Interviewer: The target is the nascent polypeptide-associated complex protein from Haloarculaceae.

Target sequence: MPTVEKTEGGRVTVRGIGEFGLGDQVEVSKDDAAYLCDERADFERVDDAAEEDGASDEANPPFDPSASTVDEIEAALEETNHHPVALQALLDAEKDGKNRDTAVEAIEAALSEED

Starting nanobody, numbered sequentially along its chain: QVQLQESGGGLVQAGGSLRLSCAASGSISSYYNSGWYRQAPGKQRELVAAIDSGGGTNYANSVKGRFTISRDNAANTVYLQMNSLKPEDTAVYYCNVSEYDPPGYDVMYWGQGTQVTVSS

The predicted pose of the binder on its target:
Amino acid sequence: MPTVEKTEGGRVTVRGIGEFGLGDQVEVSKDDAAYLCDERADFERVDDAAEEDGASDEANPPFDPSASTVDEIEAALEETNHHPVALQALLDAEKDGKNRDTAVEAIEAALSEED
Amino acid sequence: QVQLQESGGGLVQAGGSLRLSCAASGSISSYYNSGWYRQAPGKQRELVAAIDSGGGTNYANSVKGRFTISRDNAANTVYLQMNSLKPEDTAVYYCNVSEYDPPGYDVMYWGQGTQVTVSS
Repeated sequence: MPTVEKTEGGRVTVRGIGEFGLGDQVEVSKDDAAYLCDERADFERVDDAAEEDGASDEANPPFDPSASTVDEIEAALEETNHHPVALQALLDAEKDGKNRDTAVEAIEAALSEED
Repeated sequence: QVQLQESGGGLVQAGGSLRLSCAASGSISSYYNSGWYRQAPGKQRELVAAIDSGGGTNYANSVKGRFTISRDNAANTVYLQMNSLKPEDTAVYYCNVSEYDPPGYDVMYWGQGTQVTVSS
């Protein structure tokens, strides 16, 4: 079950889920987390990336590749050992963004090194 | 995304009066329901008065005839006029606002509370 945190605003009661003050963390159903985090602005998911993949923020790319040059992407891939899930997320983000052939090739090469 | 600010609390002698205000800000439906709750030390939070979007009111038996809830929709403000106060009315008073948030949740927002102390 996902864990969510109330990150903004005052105390709120959501009937069927619970009562939350600022900073409270609660395990909720996947559907309730979607409502609280995606429909509302005052909750965020916690522990999604850190618990599931063994490295922080691995469900999202480790950085936004569209803000980086290809050389910067290559340097980041060499500097830090990234979990394969993070590399796939980075690849997907590049393809959805600038979709540069050289950046895609660099990320794919990093993925194949995880043999 | 709704914020509530209570005001009007304080120290008053028994038999006196106070008027609490609850100003709502942020993104709130014009059809919200509201109420005042109170919590004394060591006790559970209890409903004092409620007012629905159509102006219908409801009161706890302990405050009927002494307290009046009202609303000013233009100001998004709910009031609690408290008359003939007793020491037993001493508590932190919380306002609340509730609304239905499609796709299907009833949501209640709470203020931080204002202290009312009635001395004998």

Designer: Every structure and binding outcome here is a computed prediction, and none is measured.

Interviewer: The first round is Pro103Ser, in the binder's CDR3 loop. The starting design has no reliable placement on the target, so the proline's contacts are unknown. Is the variant predicted to out-bind it?

Designer: No, it ties in the prediction. The serine version cannot be placed reliably either. The starting design remains the parent, meaning the best design so far, on which the next replacement is made.

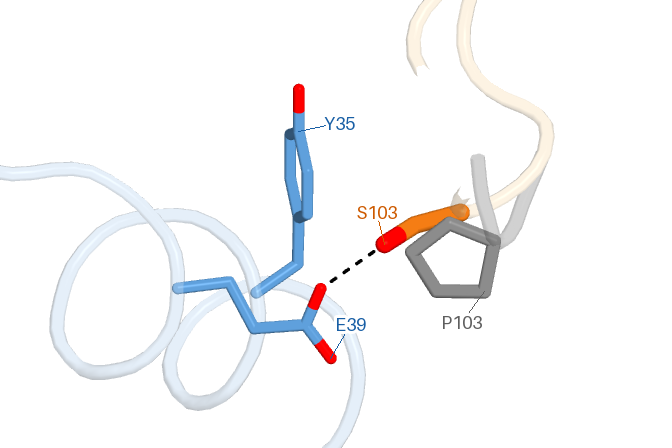
Pro103Ser with target Tyr35 and Glu39; close-ups show the old side chain in gray, the new one in orange and target residues in blue. Dashes in these pictures mark polar contacts in a single prediction; the description keeps to bonds found in a majority of the models.

Interviewer: Glu99Ile is also in CDR3, again with no known contacts to start from. Does the binder attach better afterward?

Designer: Yes, it is predicted to attach better, and Ile99 is carried forward. The binder now has a defined pose, although Ile99 makes no consistent contact with the target. The effect may be indirect, with a hydrophobic residue supporting the loop better than a charged one.

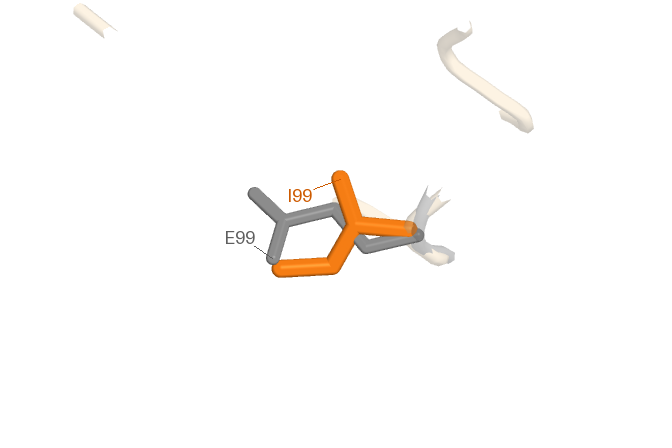
Glu99Ile, with no target residue near enough to be drawn.

Interviewer: Binder Asp101 rests against target Tyr35, hydrogen bonds to it, and forms a salt bridge with target Arg40. What does Asp101Glu do to affinity?

Designer: It leaves predicted affinity about unchanged, so the parent stays. Glutamate keeps the hydrogen bond and salt bridge, though not the packing. Either acid seems able to reach these partners.

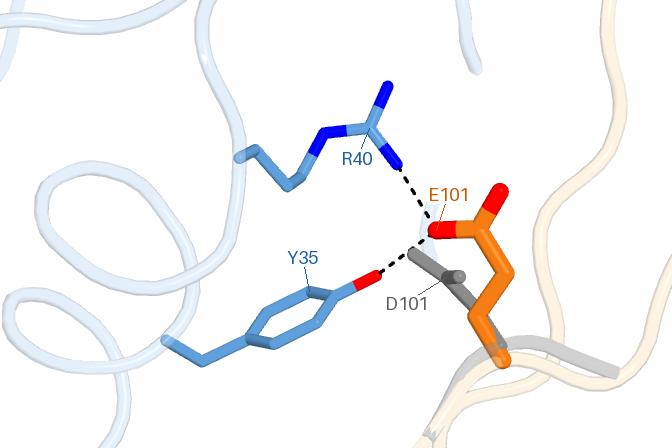
Asp101Glu with target Tyr35 and Arg40.

Interviewer: Next is Tyr105Lys/Asp106Thr, in CDR3. Tyr105 lies against target Val14, Ile17 and Tyr35 and hydrogen bonds to Asp32. Asp106 meets target Arg15 through packing, a salt bridge and a hydrogen bond between backbones. Does the variant show enhanced affinity?

Designer: No, computed affinity is diminished, and the pair is dropped. The binder no longer has a dependable pose. Losing an aromatic ring at a hydrophobic patch could be responsible, as could losing the acid opposite an arginine, but this round cannot separate them.

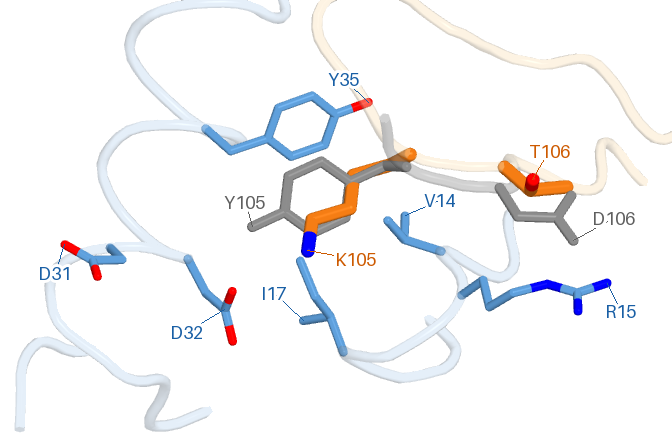
Tyr105Lys/Asp106Thr with target Val14, Arg15, Ile17, Asp31, Asp32 and Tyr35.

Interviewer: In the parent, binder Pro103 sits against target Tyr35. How does Pro103His look for binding?

Designer: Promising: predicted binding improves, and this becomes the parent. Histidine still touches Tyr35 and adds packing and a hydrogen bond with Glu39, one turn along the target helix. Its ring offers both a flat face and a hydrogen bond donor, which probably outweighs the accompanying loss of the salt bridge between binder Asp101 and target Arg40.

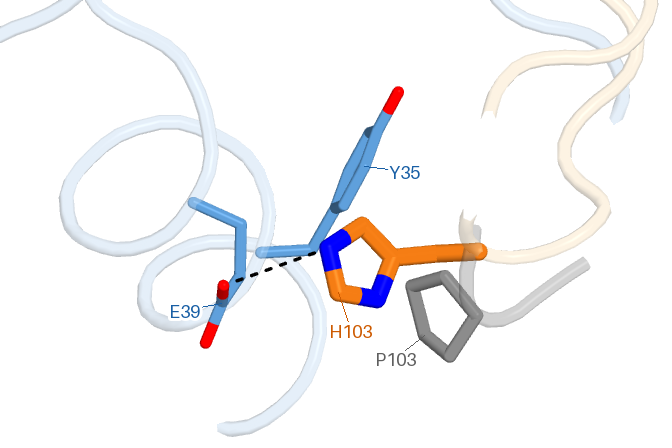
Pro103His with target Tyr35 and Glu39.

Interviewer: Binder Tyr109, at the end of CDR3, contacts target Val12 and hydrogen bonds to Arg40. Can Tyr109Gln out-bind the parent?

Designer: No, it is predicted to fall short, so tyrosine stays. Glutamine still touches target Val12 and hydrogen bonds to the backbone of Gly10 and Arg11, while binder Gln1 gains a hydrogen bond to target Arg40. New polar bonds must compete with water, and these may not repay the loss of the tyrosine.

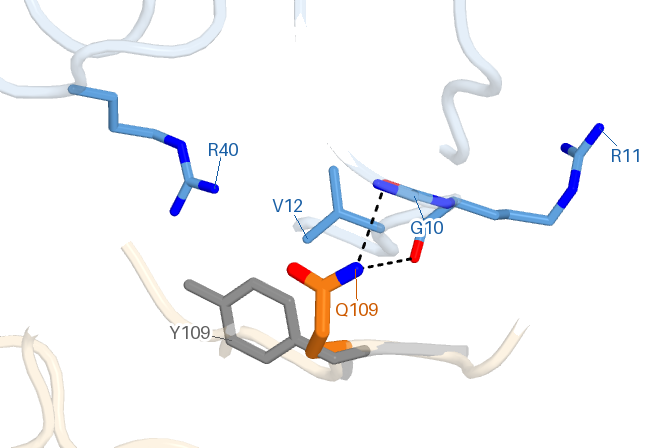
Tyr109Gln with target Gly10, Arg11, Val12 and Arg40.

Interviewer: Asp106Glu lengthens the binder acid that has the salt bridge, packing and backbone bond with target Arg15. Does the binder attach better than before?

Designer: No, it is expected to attach less well, and the parent stands. All three interactions persist, and binder Met108 gains contact with target Thr13, so the contacts do not explain the decline.

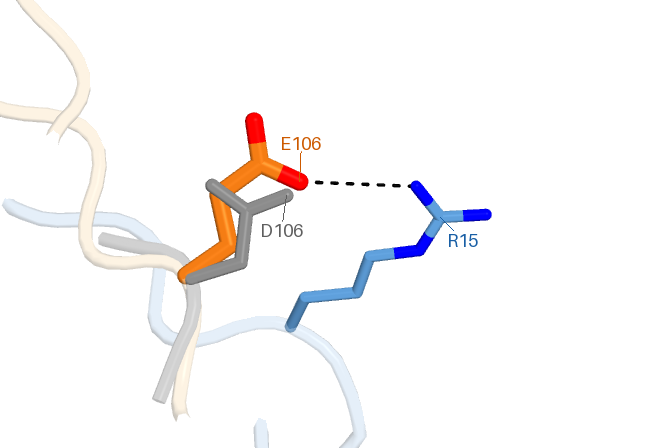
Asp106Glu with target Arg15.

Interviewer: Now Ser34Leu/Met108Thr. Binder Ser34, in CDR1, has no lasting target contact, while Met108, in CDR3, shares a backbone hydrogen bond with target Thr13. What does the pair do to affinity?

Designer: It raises predicted affinity, and both replacements join the parent. Leu34 does not engage the target either, and Thr108 keeps the backbone bond. Threonine favors extended strands and leucine might improve packing within the binder, but neither can be credited alone.

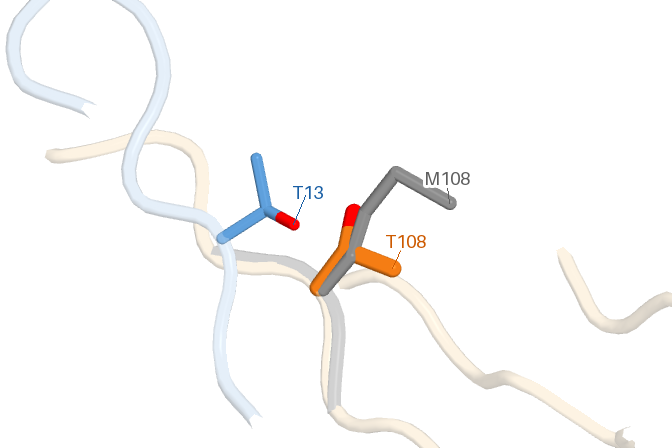
Met108Thr with target Thr13.

Interviewer: Asp106Glu comes up on this new parent, where the aspartate has the same three interactions with target Arg15. Is affinity enhanced?

Designer: No, it is comparable in the prediction, and Asp106 stays. Glutamate again preserves all three. Its earlier cost seems to depend on the surrounding sequence, but in neither setting does the extra length help.

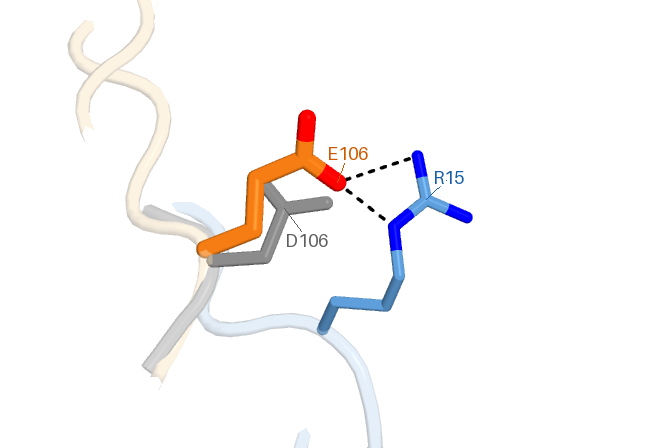
Asp106Glu beside target Arg15.

Interviewer: In Tyr105Arg/Val107Trp, the binder's old tyrosine lies on target Val14, Ile17 and Tyr35. The valine only grazes target Val12, Thr13, Val14, Tyr35 and Arg40. How does this look for binding?

Designer: Very poor: modelled binding deteriorates sharply, and the parent is kept. Arg105 retains the packing, forms a salt bridge with target Asp32, and adds hydrogen bonds with Tyr35 and the Arg15 backbone. Trp107 presses on target Val12, Val14, Tyr35, Leu36, Arg40 and Phe43 and hydrogen bonds to Tyr35. Binder His103, however, loses its packing on Tyr35. The bulky tryptophan may shift the loop despite all those contacts, though either replacement could be at fault.

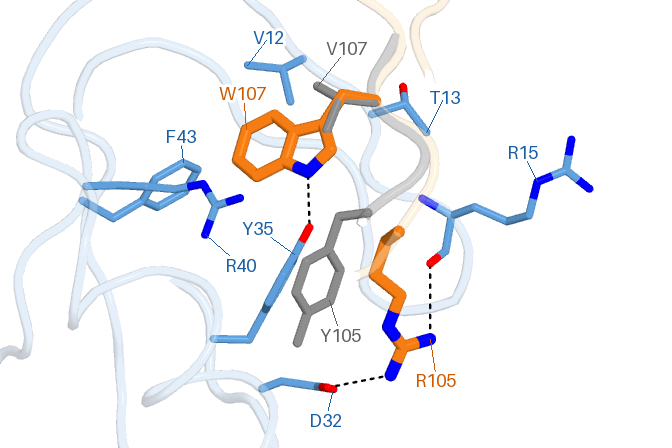
Tyr105Arg/Val107Trp, with the old binder laid onto the new pose, among target Val12, Thr13, Arg15, Asp32, Tyr35, Arg40 and Phe43.

Interviewer: Tyr109Phe removes the hydroxyl from a binder residue whose one steady partner is now target Val12. Can it out-bind the parent?

Designer: No, its computed binding falls short, and it is set aside. Phenylalanine still rests on Val12. The hydroxyl seems to matter, perhaps through the hydrogen bond to target Arg40 seen earlier, although this parent does not show that bond.

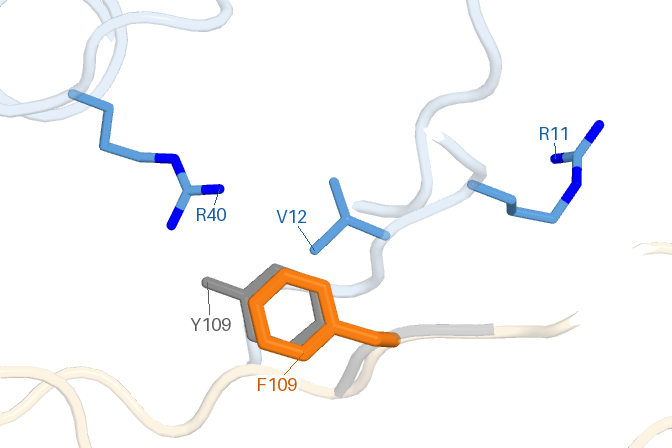
Tyr109Phe with target Arg11, Val12 and Arg40.

Interviewer: Binder Ser30, in CDR1, has no regular contact with the target. After Ser30Ile, does the binder attach better?

Designer: Yes, it is predicted to attach better, and Ile30 is carried forward. The isoleucine has no regular target contact either, so the interface offers no explanation. An influence on the binder's own loop shape is one possibility.

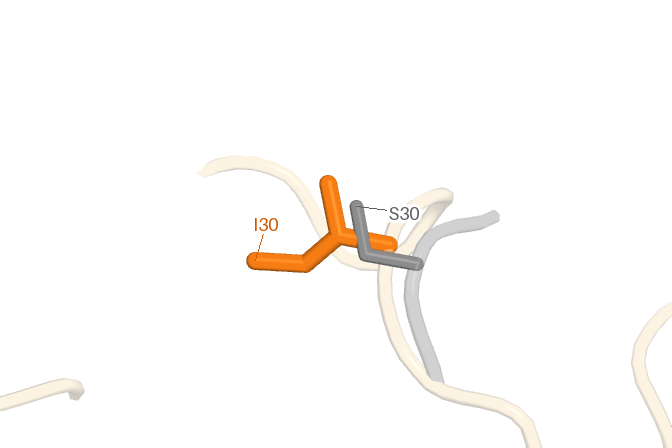
Ser30Ile, with no target residue close enough to appear.

Interviewer: Asp106Asn removes the charge from the binder residue that packs, bonds by its backbone and forms a salt bridge with target Arg15. What does that do to affinity?

Designer: It leaves expected affinity about the same, and the parent is unchanged. Asparagine loses the salt bridge but keeps the packing and backbone bond. That suggests the charge contributes little here.

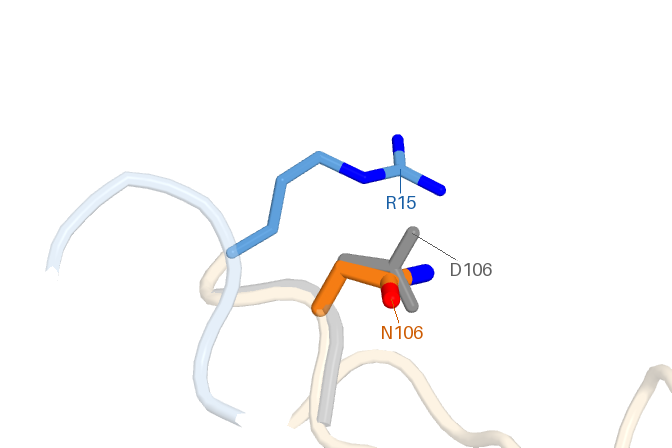
Asp106Asn with target Arg15.

Interviewer: Tyr105Val replaces the binder ring that spans target Val14, Ile17 and Tyr35. Does this variant show enhanced affinity?

Designer: No, predicted affinity is greatly diminished, so Tyr105 stays. Valine touches only Tyr35 on the target helix and loses the two strand residues. It is hydrophobic but apparently too short to cover the whole patch.

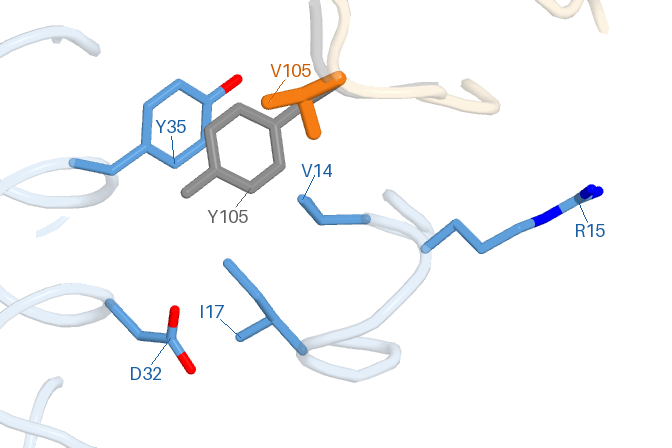
Tyr105Val with target Val14, Arg15, Ile17, Asp32 and Tyr35.

Interviewer: How does Tyr109Thr look, at the binder position that leans on target Val12?

Designer: Poor: computed binding deteriorates, and the replacement is dropped. Threonine maintains the Val12 contact, and binder Val107 gains packing against target Val14. As with glutamine, simply touching Val12 seems insufficient, and a hydroxyl on a short side chain does not appear to substitute for tyrosine's.

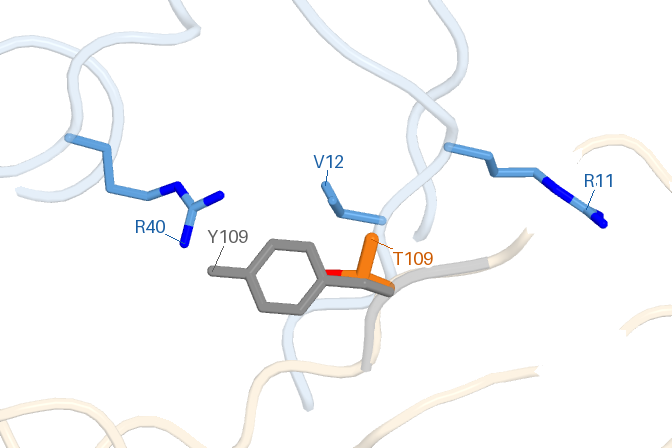
Tyr109Thr with target Arg11, Val12 and Arg40.

Interviewer: Binder Val107 makes only glancing contact with target Val12, Thr13, Val14, Tyr35 and Arg40. Can Val107Ala out-bind the parent?

Designer: No, it is predicted to fall far short, and valine stays. Alanine brushes just Val12, Thr13 and Arg40. Binder His103 loses its hydrogen bond to target Glu39, while binder Tyr105 and Tyr109 gain bonds to target Asp32 and Arg40, respectively. Valine probably fills a space between strand and helix and helps position the loop, however light its individual contacts are.

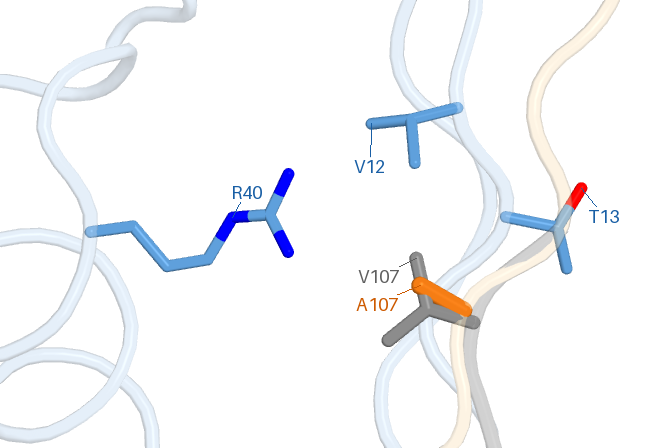
Val107Ala, with the old binder laid onto the new pose, beside target Val12, Thr13 and Arg40.

Interviewer: Tyr109Phe returns, now on the parent carrying Ile30, with the tyrosine still against target Val12. Does the binder attach better?

Designer: No, it again attaches less well in the prediction, and the parent stands. The Val12 contact survives, so the visible contacts do not account for the loss. The same result in two backgrounds strengthens the inference that the hydroxyl contributes.

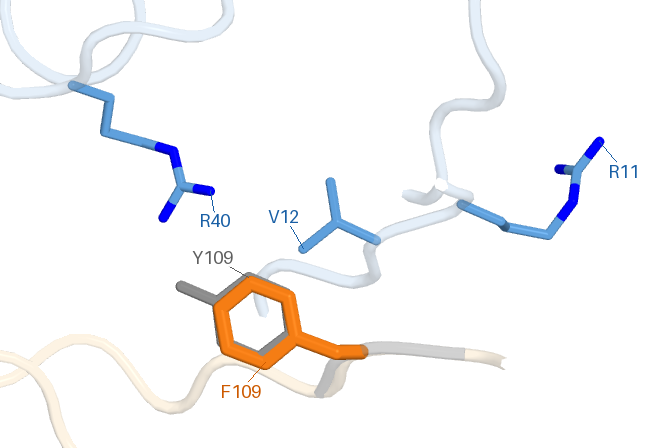
Tyr109Phe beside target Arg11, Val12 and Arg40.

Interviewer: Val107Gly removes the binder side chain that skims target Val12, Thr13, Val14, Tyr35 and Arg40. What does it do to affinity?

Designer: It lowers predicted affinity greatly, and the parent is retained. The variant has no trustworthy pose. Glycine would leave the space empty and make the backbone more flexible, which fits the result with alanine.

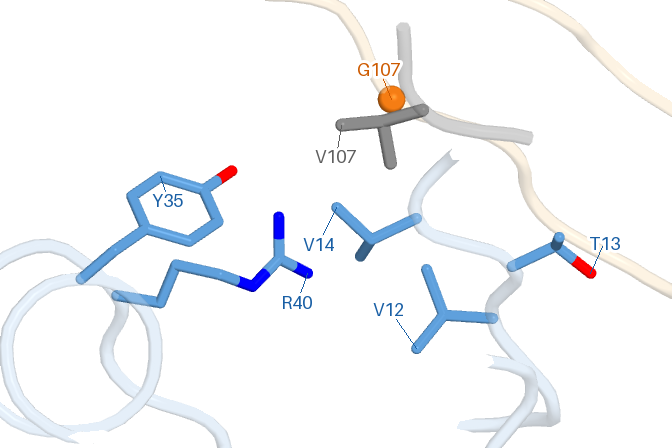
Val107Gly, with the variant laid onto the earlier design's pose, among target Val12, Thr13, Val14, Tyr35 and Arg40.

Interviewer: Which design comes out best overall?

Designer: The one carrying Ser30Ile/Ser34Leu/Glu99Ile/Pro103His/Met108Thr. It is predicted to bind far better than the start, with a confidently modelled interface.

Its sequence: QVQLQESGGGLVQAGGSLRLSCAASGSISIYYNLGWYRQAPGKQRELVAAIDSGGGTNYANSVKGRFTISRDNAANTVYLQMNSLKPEDTAVYYCNVSIYDPHGYDVTYWGQGTQVTVSS

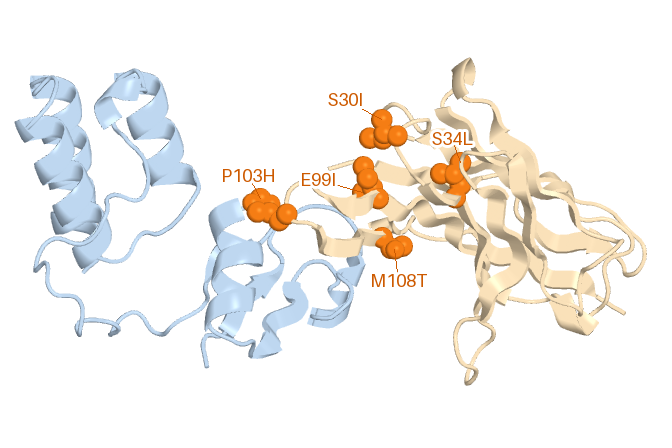
The whole final complex, with the target pale blue, the binder pale orange and side chains that differ from the start as orange spheres.

Interviewer: What does this target want from a binder?

Designer: The predictions favor a CDR3 that runs alongside the target's strand. Binder Asp106, Thr108 and the adjoining framework residue Trp110 make backbone hydrogen bonds with target Arg15, Thr13 and Arg11, respectively. Position 106 accepts aspartate or asparagine, while glutamate brings no gain.

Among the binder's side chains, they favor a large aromatic at 105 to cover target Val14, Ile17 and Tyr35, a compact hydrophobic valine at 107, and tyrosine, hydroxyl included, at 109 against target Val12. Facing the helix, histidine at 103 reaches target Tyr35 and Glu39, and either acid at 101 hydrogen bonds to Tyr35. The binder's framework also joins in, with Gln1 meeting target Lys6 and Asp42 and Arg45 pairing with target Glu19, though no round tests those positions.

Outside the direct contacts, the predictions favor isoleucine at binder positions 30 and 99, and Leu34 in combination with Thr108. They disfavor shrinking 105 or 107, replacing Tyr109, and both double replacements that put a positive charge at 105, even the one that adds many contacts.